Researcher: The target is a cytosolic fatty-acid binding protein domain-containing protein from Steinernema, possibly just one domain of it. The site spans a methionine-rich helical stretch and nearby strands and loops.

Target: MCENFIGKWKLVDSENFESYLKEIGVGMMTREMLENTKLLLEVSIDGDKVKMQSTTPVKSHTMEFKLDEETEYDTIDGRKMKAAFEIVDGKLLQHEEPTTSGYTTSSDIIRWIEDDKLIVKLESHGVISKRIYEKQ

Starting binder: QTYEEFYRLYLREFRKTVRRYRRRGVRFTPEQVREEAEDFLRYLRTAVEALGPSADEYAEFYREARRDLEEDLLAQ

A model of the two together, with the target as the first chain:
């Protein structure tokens, strides 16, 4: 279960995210907007459903899933993806694949708690981004 | 928050980005303009849909936003 991830989190550090976004097919203008934006993430659980709500100055984006069930969703940058979220050794694993044809690609996203911070590692075709959130 | 308020905030952020690119000397071909507008409209879609517009409201938003994006990118 995802109880350790529950909370309101503020993005405080981001490494190589623009390059990751480029690798997964996000356009130049959108990469600039996402790279320079303040991001707040709220994680909550209702029954067996996990809700992740991201807020920027421009938009709010919500994703909901149940562990070990394939879920289709939109990413904050507008890609249509699917993944089955699973917990392995306390980490939340997300291997996402596109649901439509196009120039987007698959990606692996791993989330875990380290020293009371939420760590997010994103990887596609060897391009790795690491993002760090602090609890508010 | 109405979709007009959301659109105004979004357009402000988009225009800041365009200005940064212009300061770096970046210019866009007509094909690049279309591609960047489509990509950015893809970014906006989920936020606009979350506001719950009718089909007519969304169609109007899409048309207006595309026009504004393309005009901003071409106005170099």
């Amino acid at each position: 279960m995802c109880e350790n991830f529950i909370g309101k989190w503020k993005l405080v550090d981001s490494e190589n995210f623009e390059s990751y976004l480029k690798e997964i097919g996000v356009g130049m203008m959108t990469r600039e907007m996402l790279e320079n934006t303040k991001l707040l993430l709220e994680v909550s659980i209702d029954g067996d459903k996990v809700k992740m709500q991201s807020t920027t100055p421009v938009k709010s984006h919500t994703m909901e899933f149940k562990l070990d069930e394939e879920t289709e969703y939109d990413t904050i940058d507008g890609r249509k993806m699917k993944a089955a979220f699973e917990i392995v050794d306390g980490k939340l694993l997300q291997h996402e694949e596109p649901t439509t044809s196009g120039y987007t690609t698959s990606s692996d996203i791993i989330r875990w708690i380290e020293d009371d911070k939420l760590i997010v590692k994103l990887e596609s075709h060897g391009v790795i981004s690491k993002r760090i959130y602090e609890k508010q | 928050q109405t979709y007009e308020e959301f659109y105004r905030l979004y357009l402000r952020e988009f225009r800041k980005t365009v200005r940064r690119y212009r300061r770096r000397g970046v210019r866009f071909t007509p094909e690049q303009v279309r591609e960047e507008a489509e990509d950015f409209l893809r970014y906006l879609r989920t936020a606009v849909e979350a506001l719950g517009p009718s089909a007519d409201e969304y169609a109007e938003f899409y048309r207006e936003a595309r026009r504004d994006l393309e005009e901003d990118l071409l106005a170099q």

Modeller: The structures are computed, and every effect on binding is an estimate that no experiment has checked. Each variant alters the best binder so far, the template.

Researcher: What happens with isoleucine in place of Glu13, aspartate in place of Arg42 and tryptophan in place of Ala47?

Modeller: The calculation strongly disfavors this variant and finds no reliable placement for it. In the template, Glu13 on helix 1 lies against target Met33 and Val58, while Arg42 on helix 2 reaches target Gly78 and Tyr103. A short aspartate may lack that reach.

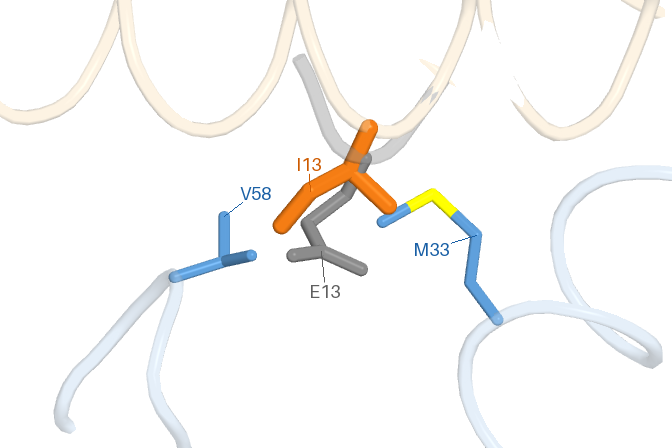
Isoleucine in place of Glu13, overlaid on the template's pose near target Met33 and Val58, with the old side chain gray, the new orange and target residues blue. Only one of the repeated predictions is pictured each time, with dashes for its possible hydrogen bonds; some don't hold up in repeat predictions, and the text doesn't count them.

Researcher: And proline in place of Arg20, tryptophan in place of Tyr43 and threonine in place of Ala47?

Modeller: It comes out behind, with its position uncertain. Proline removes Arg20's salt bridge to target Glu32 and may distort helix 1. Tryptophan may crowd Tyr43's space beside target Thr30, Leu34, Lys59 and Asp77.

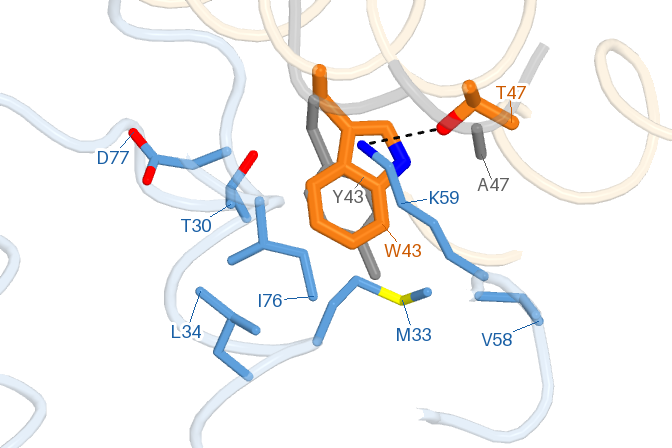
Tryptophan in place of Tyr43 and threonine in place of Ala47, near target Thr30, Lys59 and Asp77.

Researcher: What about isoleucine in place of Thr17 and asparagine in place of Asp39?

Modeller: This pair comes out far ahead and becomes the template. On helix 1, Ile17 keeps threonine's contacts with target Met29 and Glu32 and adds Met33, plausibly because a larger nonpolar group suits methionines. On helix 2, Asn39 still touches target Gly27 but loses the hydrogen bonds to it and Thr30. Binder Arg24 also loses its salt bridge. Better packing may outweigh these losses, though neither substitution is isolated.

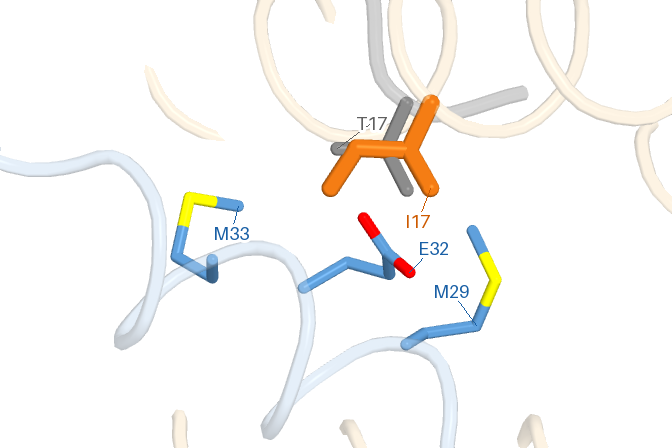
Isoleucine in place of Thr17, near target Met29, Glu32 and Met33.

Researcher: Valine in place of Phe14, with asparagine in place of Glu36?

Modeller: That falls far behind, without a dependable model of the complex. Phe14 rests on target Met29, and Glu36 on helix 2 hydrogen-bonds to the backbone of target Met28 and Met29. Shortening both may leave this patch poorly covered.

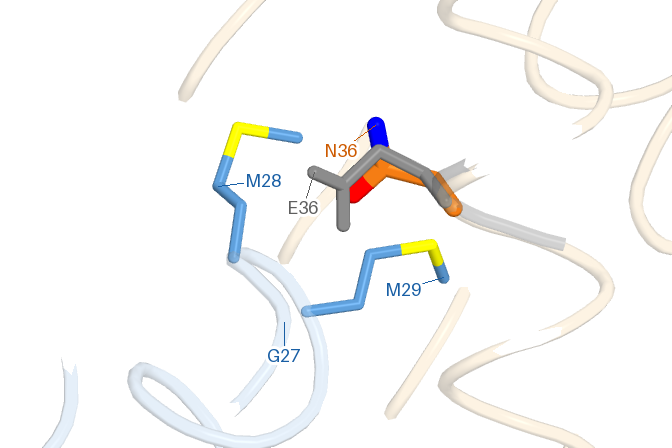
Asparagine in place of Glu36, near target Gly27, Met28 and Met29.

Researcher: How about proline in place of Glu13 and tryptophan in place of Phe40?

Modeller: It is heavily disfavored, and the contacts don't explain why. Pro13 still meets target Met33, while Trp40 on helix 2 keeps target Met29 and Met33 and adds Thr30. Proline lacks a backbone amide hydrogen, so it may destabilize helix 1.

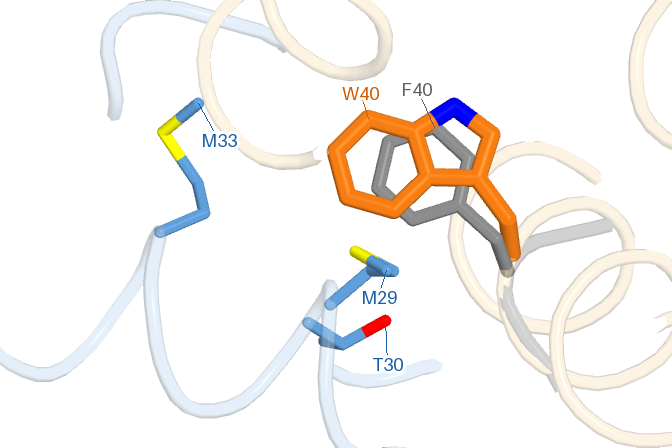
Tryptophan in place of Phe40, near target Met29, Thr30 and Met33.

Researcher: And valine in place of Phe14 with glutamine in place of Ala47?

Modeller: The prediction puts it far behind and cannot place it reliably. Valine again removes the ring against target Met29, and glutamine may be too long where Ala47 meets target Lys59.

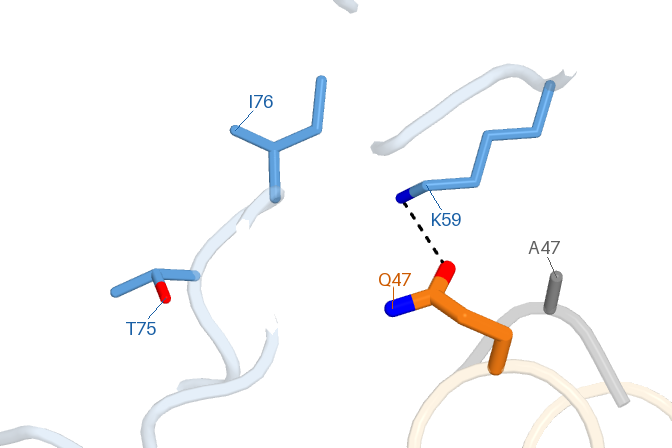
Glutamine in place of Ala47, near target Lys59, Thr75 and Ile76.

Researcher: What of histidine in place of Tyr10, leucine in place of Tyr21 and tryptophan in place of Phe40?

Modeller: The calculation strongly favors it, and all three enter the template. On helix 1, His10 only grazes target Val58, losing tyrosine's hydrogen bond to that backbone. Leu21 stays against target Met28 and Glu32 without the hydrogen bond to Glu32. Trp40 spreads its broader ring across target Met29, Met33 and now Thr30. Elsewhere, binder Val18 regains target Met29, and binder Arg24 its salt bridge to target Glu32. Closer packing may be responsible, though the credit cannot be divided. Tryptophan's presence here also suggests that proline caused its earlier setback.

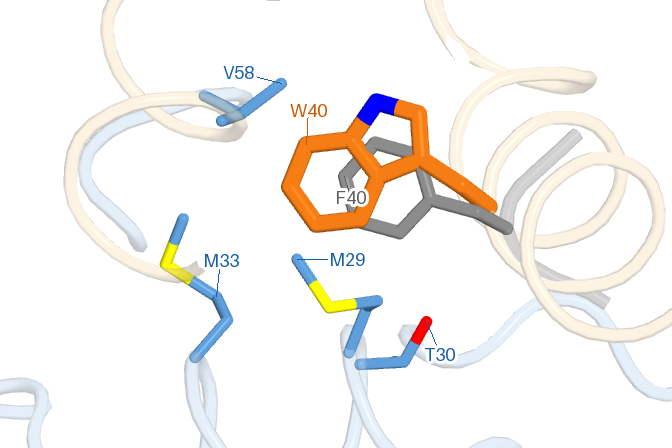
Tryptophan in place of Phe40, near target Met29, Thr30, Met33 and Val58.

Researcher: Proline in place of Glu13, with glutamine in place of Ala47?

Modeller: This lands far behind, with no trustworthy arrangement. The template's Glu13 touches target Met33, Pro57 and Val58, whereas Ala47 only brushes target Lys59. A disturbed helix 1 is a plausible cause.

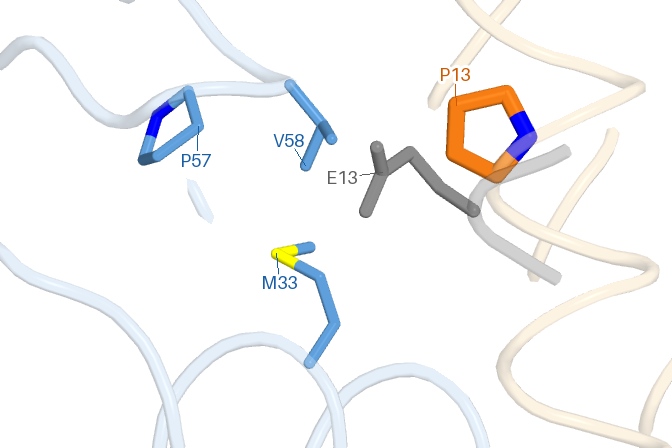
Proline in place of Glu13, near target Met33, Pro57 and Val58.

Researcher: What about asparagine in place of Glu36 and phenylalanine in place of Leu69?

Modeller: It is disfavored by a wide margin. Asn36 keeps the hydrogen bonds to the backbone of target Met28 and Met29 but no longer packs against Met28, so glutamate's length or charge may matter. Position 69 on helix 3 has no consistent target contact either way, though phenylalanine could upset the binder's fold.

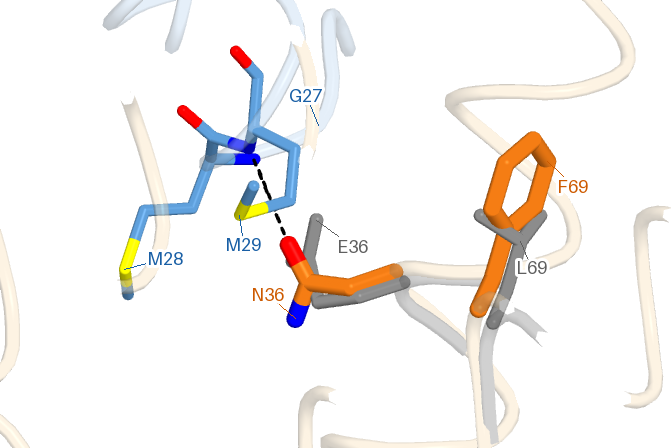
Asparagine in place of Glu36 and phenylalanine in place of Leu69, with target Gly27, Met28 and Met29.

Researcher: And methionine in place of both Glu36 and Leu44, with leucine in place of Arg42?

Modeller: That comes out far behind, its placement unresolved. Methionine cannot reproduce Glu36's hydrogen bonds to the target backbone, and leucine may not reach target Gly78 and Tyr103. Binder Leu44 has only a glancing contact with target Val58 to lose.

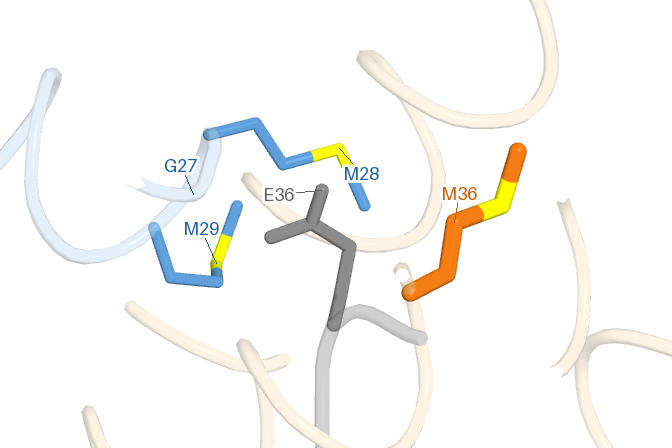
Methionine in place of Glu36, near target Gly27, Met28 and Met29.

Researcher: Alanine in place of Glu13, glutamate in place of Ile17 and methionine in place of Arg20?

Modeller: The variant is strongly disfavored and has no convincing fit. Glu17 would put a negative charge beside target Met29, Met33 and Glu32, just as Arg20's salt bridge to that glutamate disappears. Ala13 would also offer less packing surface.

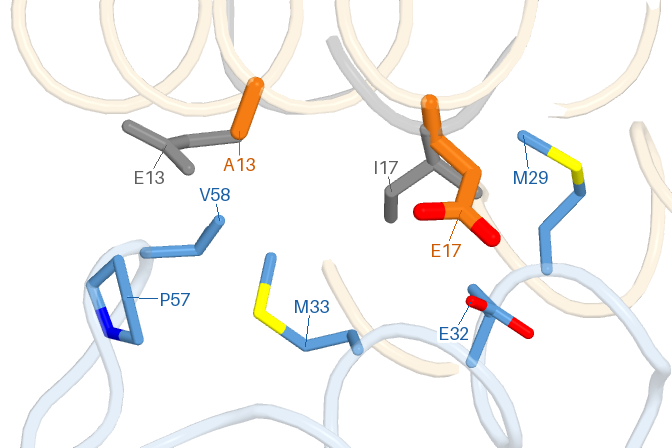
Glutamate in place of Ile17 and alanine in place of Glu13, overlaid on the template's pose near target Met29, Glu32, Met33 and Val58.

Researcher: How do tyrosine in place of Phe28, lysine in place of Tyr43 and leucine in place of Ala47 fare?

Modeller: Together they fall far behind, leaving the new contacts uncertain. In the template, Phe28 in the binder's loop covers target Met28. Tyr43 nestles among target Thr30, Val58, Lys59, Ile76 and Asp77 and hydrogen-bonds to Thr56. A slender, charged lysine probably fills that space poorly.

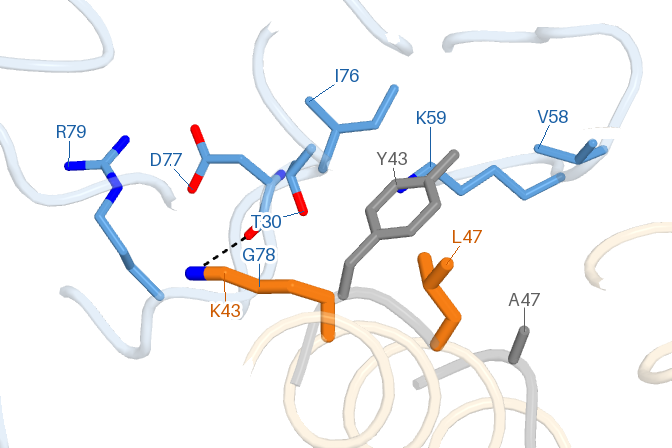
Lysine in place of Tyr43 and leucine in place of Ala47, near target Val58, Lys59, Ile76 and Asp77.

Researcher: And proline in place of Glu13 with phenylalanine in place of Leu69?

Modeller: The calculation heavily disfavors it and gives no credible placement. Leu69 has no lasting target contact, while Glu13 sits in the interface. Every Pro13 variant trails badly, consistent with helix disruption, although proline never appears alone.

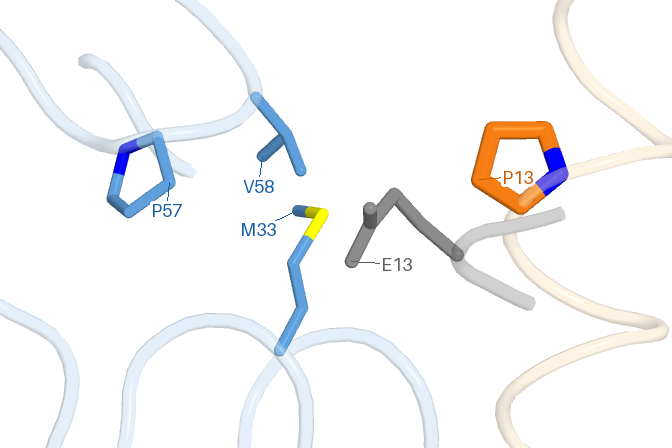
Proline in place of Glu13, beside target Met33, Pro57 and Val58.

Researcher: What about phenylalanine in place of Tyr43, serine in place of Thr46 and isoleucine in place of Ala47?

Modeller: It comes out behind in the prediction. Phe43 keeps the ring's contacts and adds target Met33, but lacks the hydroxyl to bond with target Thr56. Ser46 retains the hydrogen bond to target Lys59 yet loses contact with Asp74. Ile47 now rests against target Lys59, while binder Glu13 leaves target Met33. The added packing apparently fails to offset the losses.

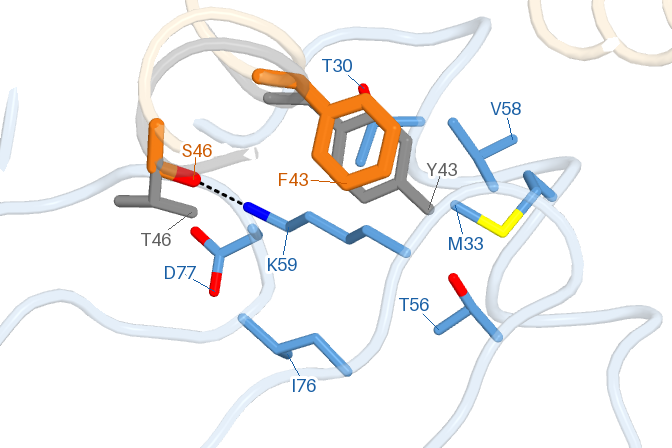
Phenylalanine in place of Tyr43 and serine in place of Thr46, near target Met33, Thr56 and Lys59.

Researcher: Valine in place of Phe6, arginine in place of Tyr43 and glutamine in place of Thr46?

Modeller: This is strongly disfavored, with no reliable complex. Phe6 on helix 1 merely skims target Val58, so the other positions seem likelier causes. Arginine trades the ring for positive charge near target Lys59, and glutamine may spoil Thr46's hydrogen bond there.

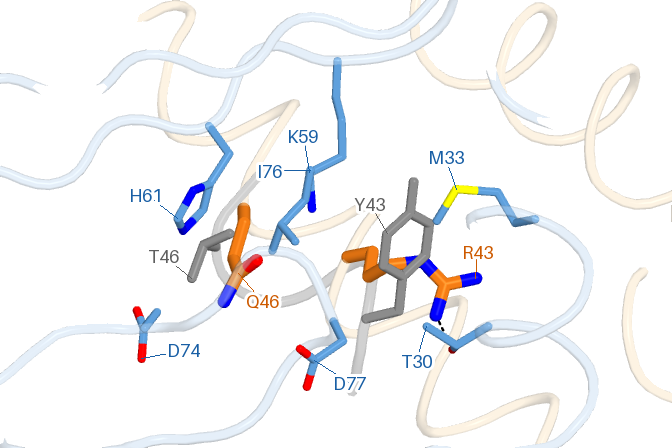
Arginine in place of Tyr43 and glutamine in place of Thr46, near target Lys59, His61, Asp74 and Asp77.

Researcher: And leucine in place of Phe14, with glutamate in place of both Arg42 and Tyr43?

Modeller: It comes out far behind, and its position is unclear. Aromatic rings are lost beside target Met29 and Val58, along with the arginine against target Tyr103. Target Asp77 may also repel the new glutamates.

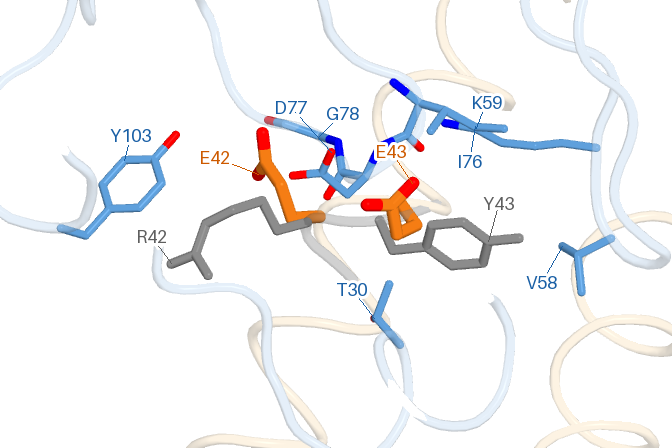
Glutamate in place of Tyr43 and Arg42, overlaid on the template's pose near target Lys59, Asp77 and Tyr103.

Researcher: Which design is best overall?

Modeller: The template carrying His10, Ile17, Leu21, Asn39 and Trp40. It comes out far ahead of the start, with a confidently predicted interface.

Its sequence: QTYEEFYRLHLREFRKIVRRLRRRGVRFTPEQVREEAENWLRYLRTAVEALGPSADEYAEFYREARRDLEEDLLAQ

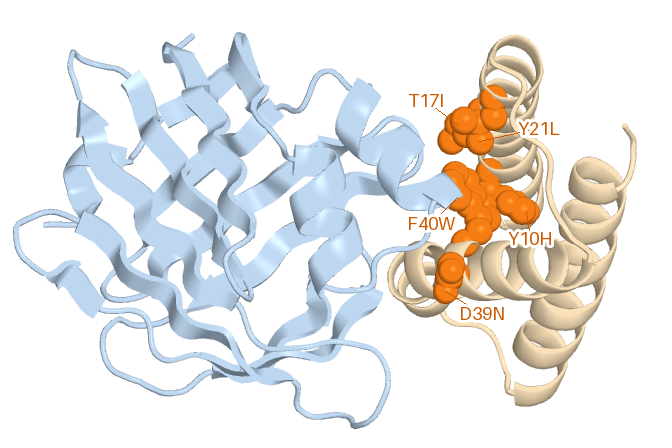
The whole final complex, with the target pale blue, the binder pale orange and side chains that differ from the start as orange spheres.

Researcher: What does this target want from a binder?

Modeller: The predictions favor nonpolar cover over target Met28, Met29 and Met33, supplied by aromatic binder residues Phe14, Phe28 and Trp40 and aliphatic Ile17, Val18 and Leu21. Around that patch, they favor keeping Arg20 and Arg24 opposite target Glu32, and Glu36 against the target backbone. Further along helix 2, Tyr43 offers both a ring and a hydroxyl, Arg42 reaches target Tyr103, Arg45 pairs with target Asp74, and Thr46 hydrogen-bonds to target Lys59.

Because the substitutions come in groups, preferences at single positions remain inferences. With that caveat, the predictions favor avoiding proline in helix 1, smaller side chains at binder position 14, replacement of Glu36 or Arg42, negative charge at 17 and either charge at 43.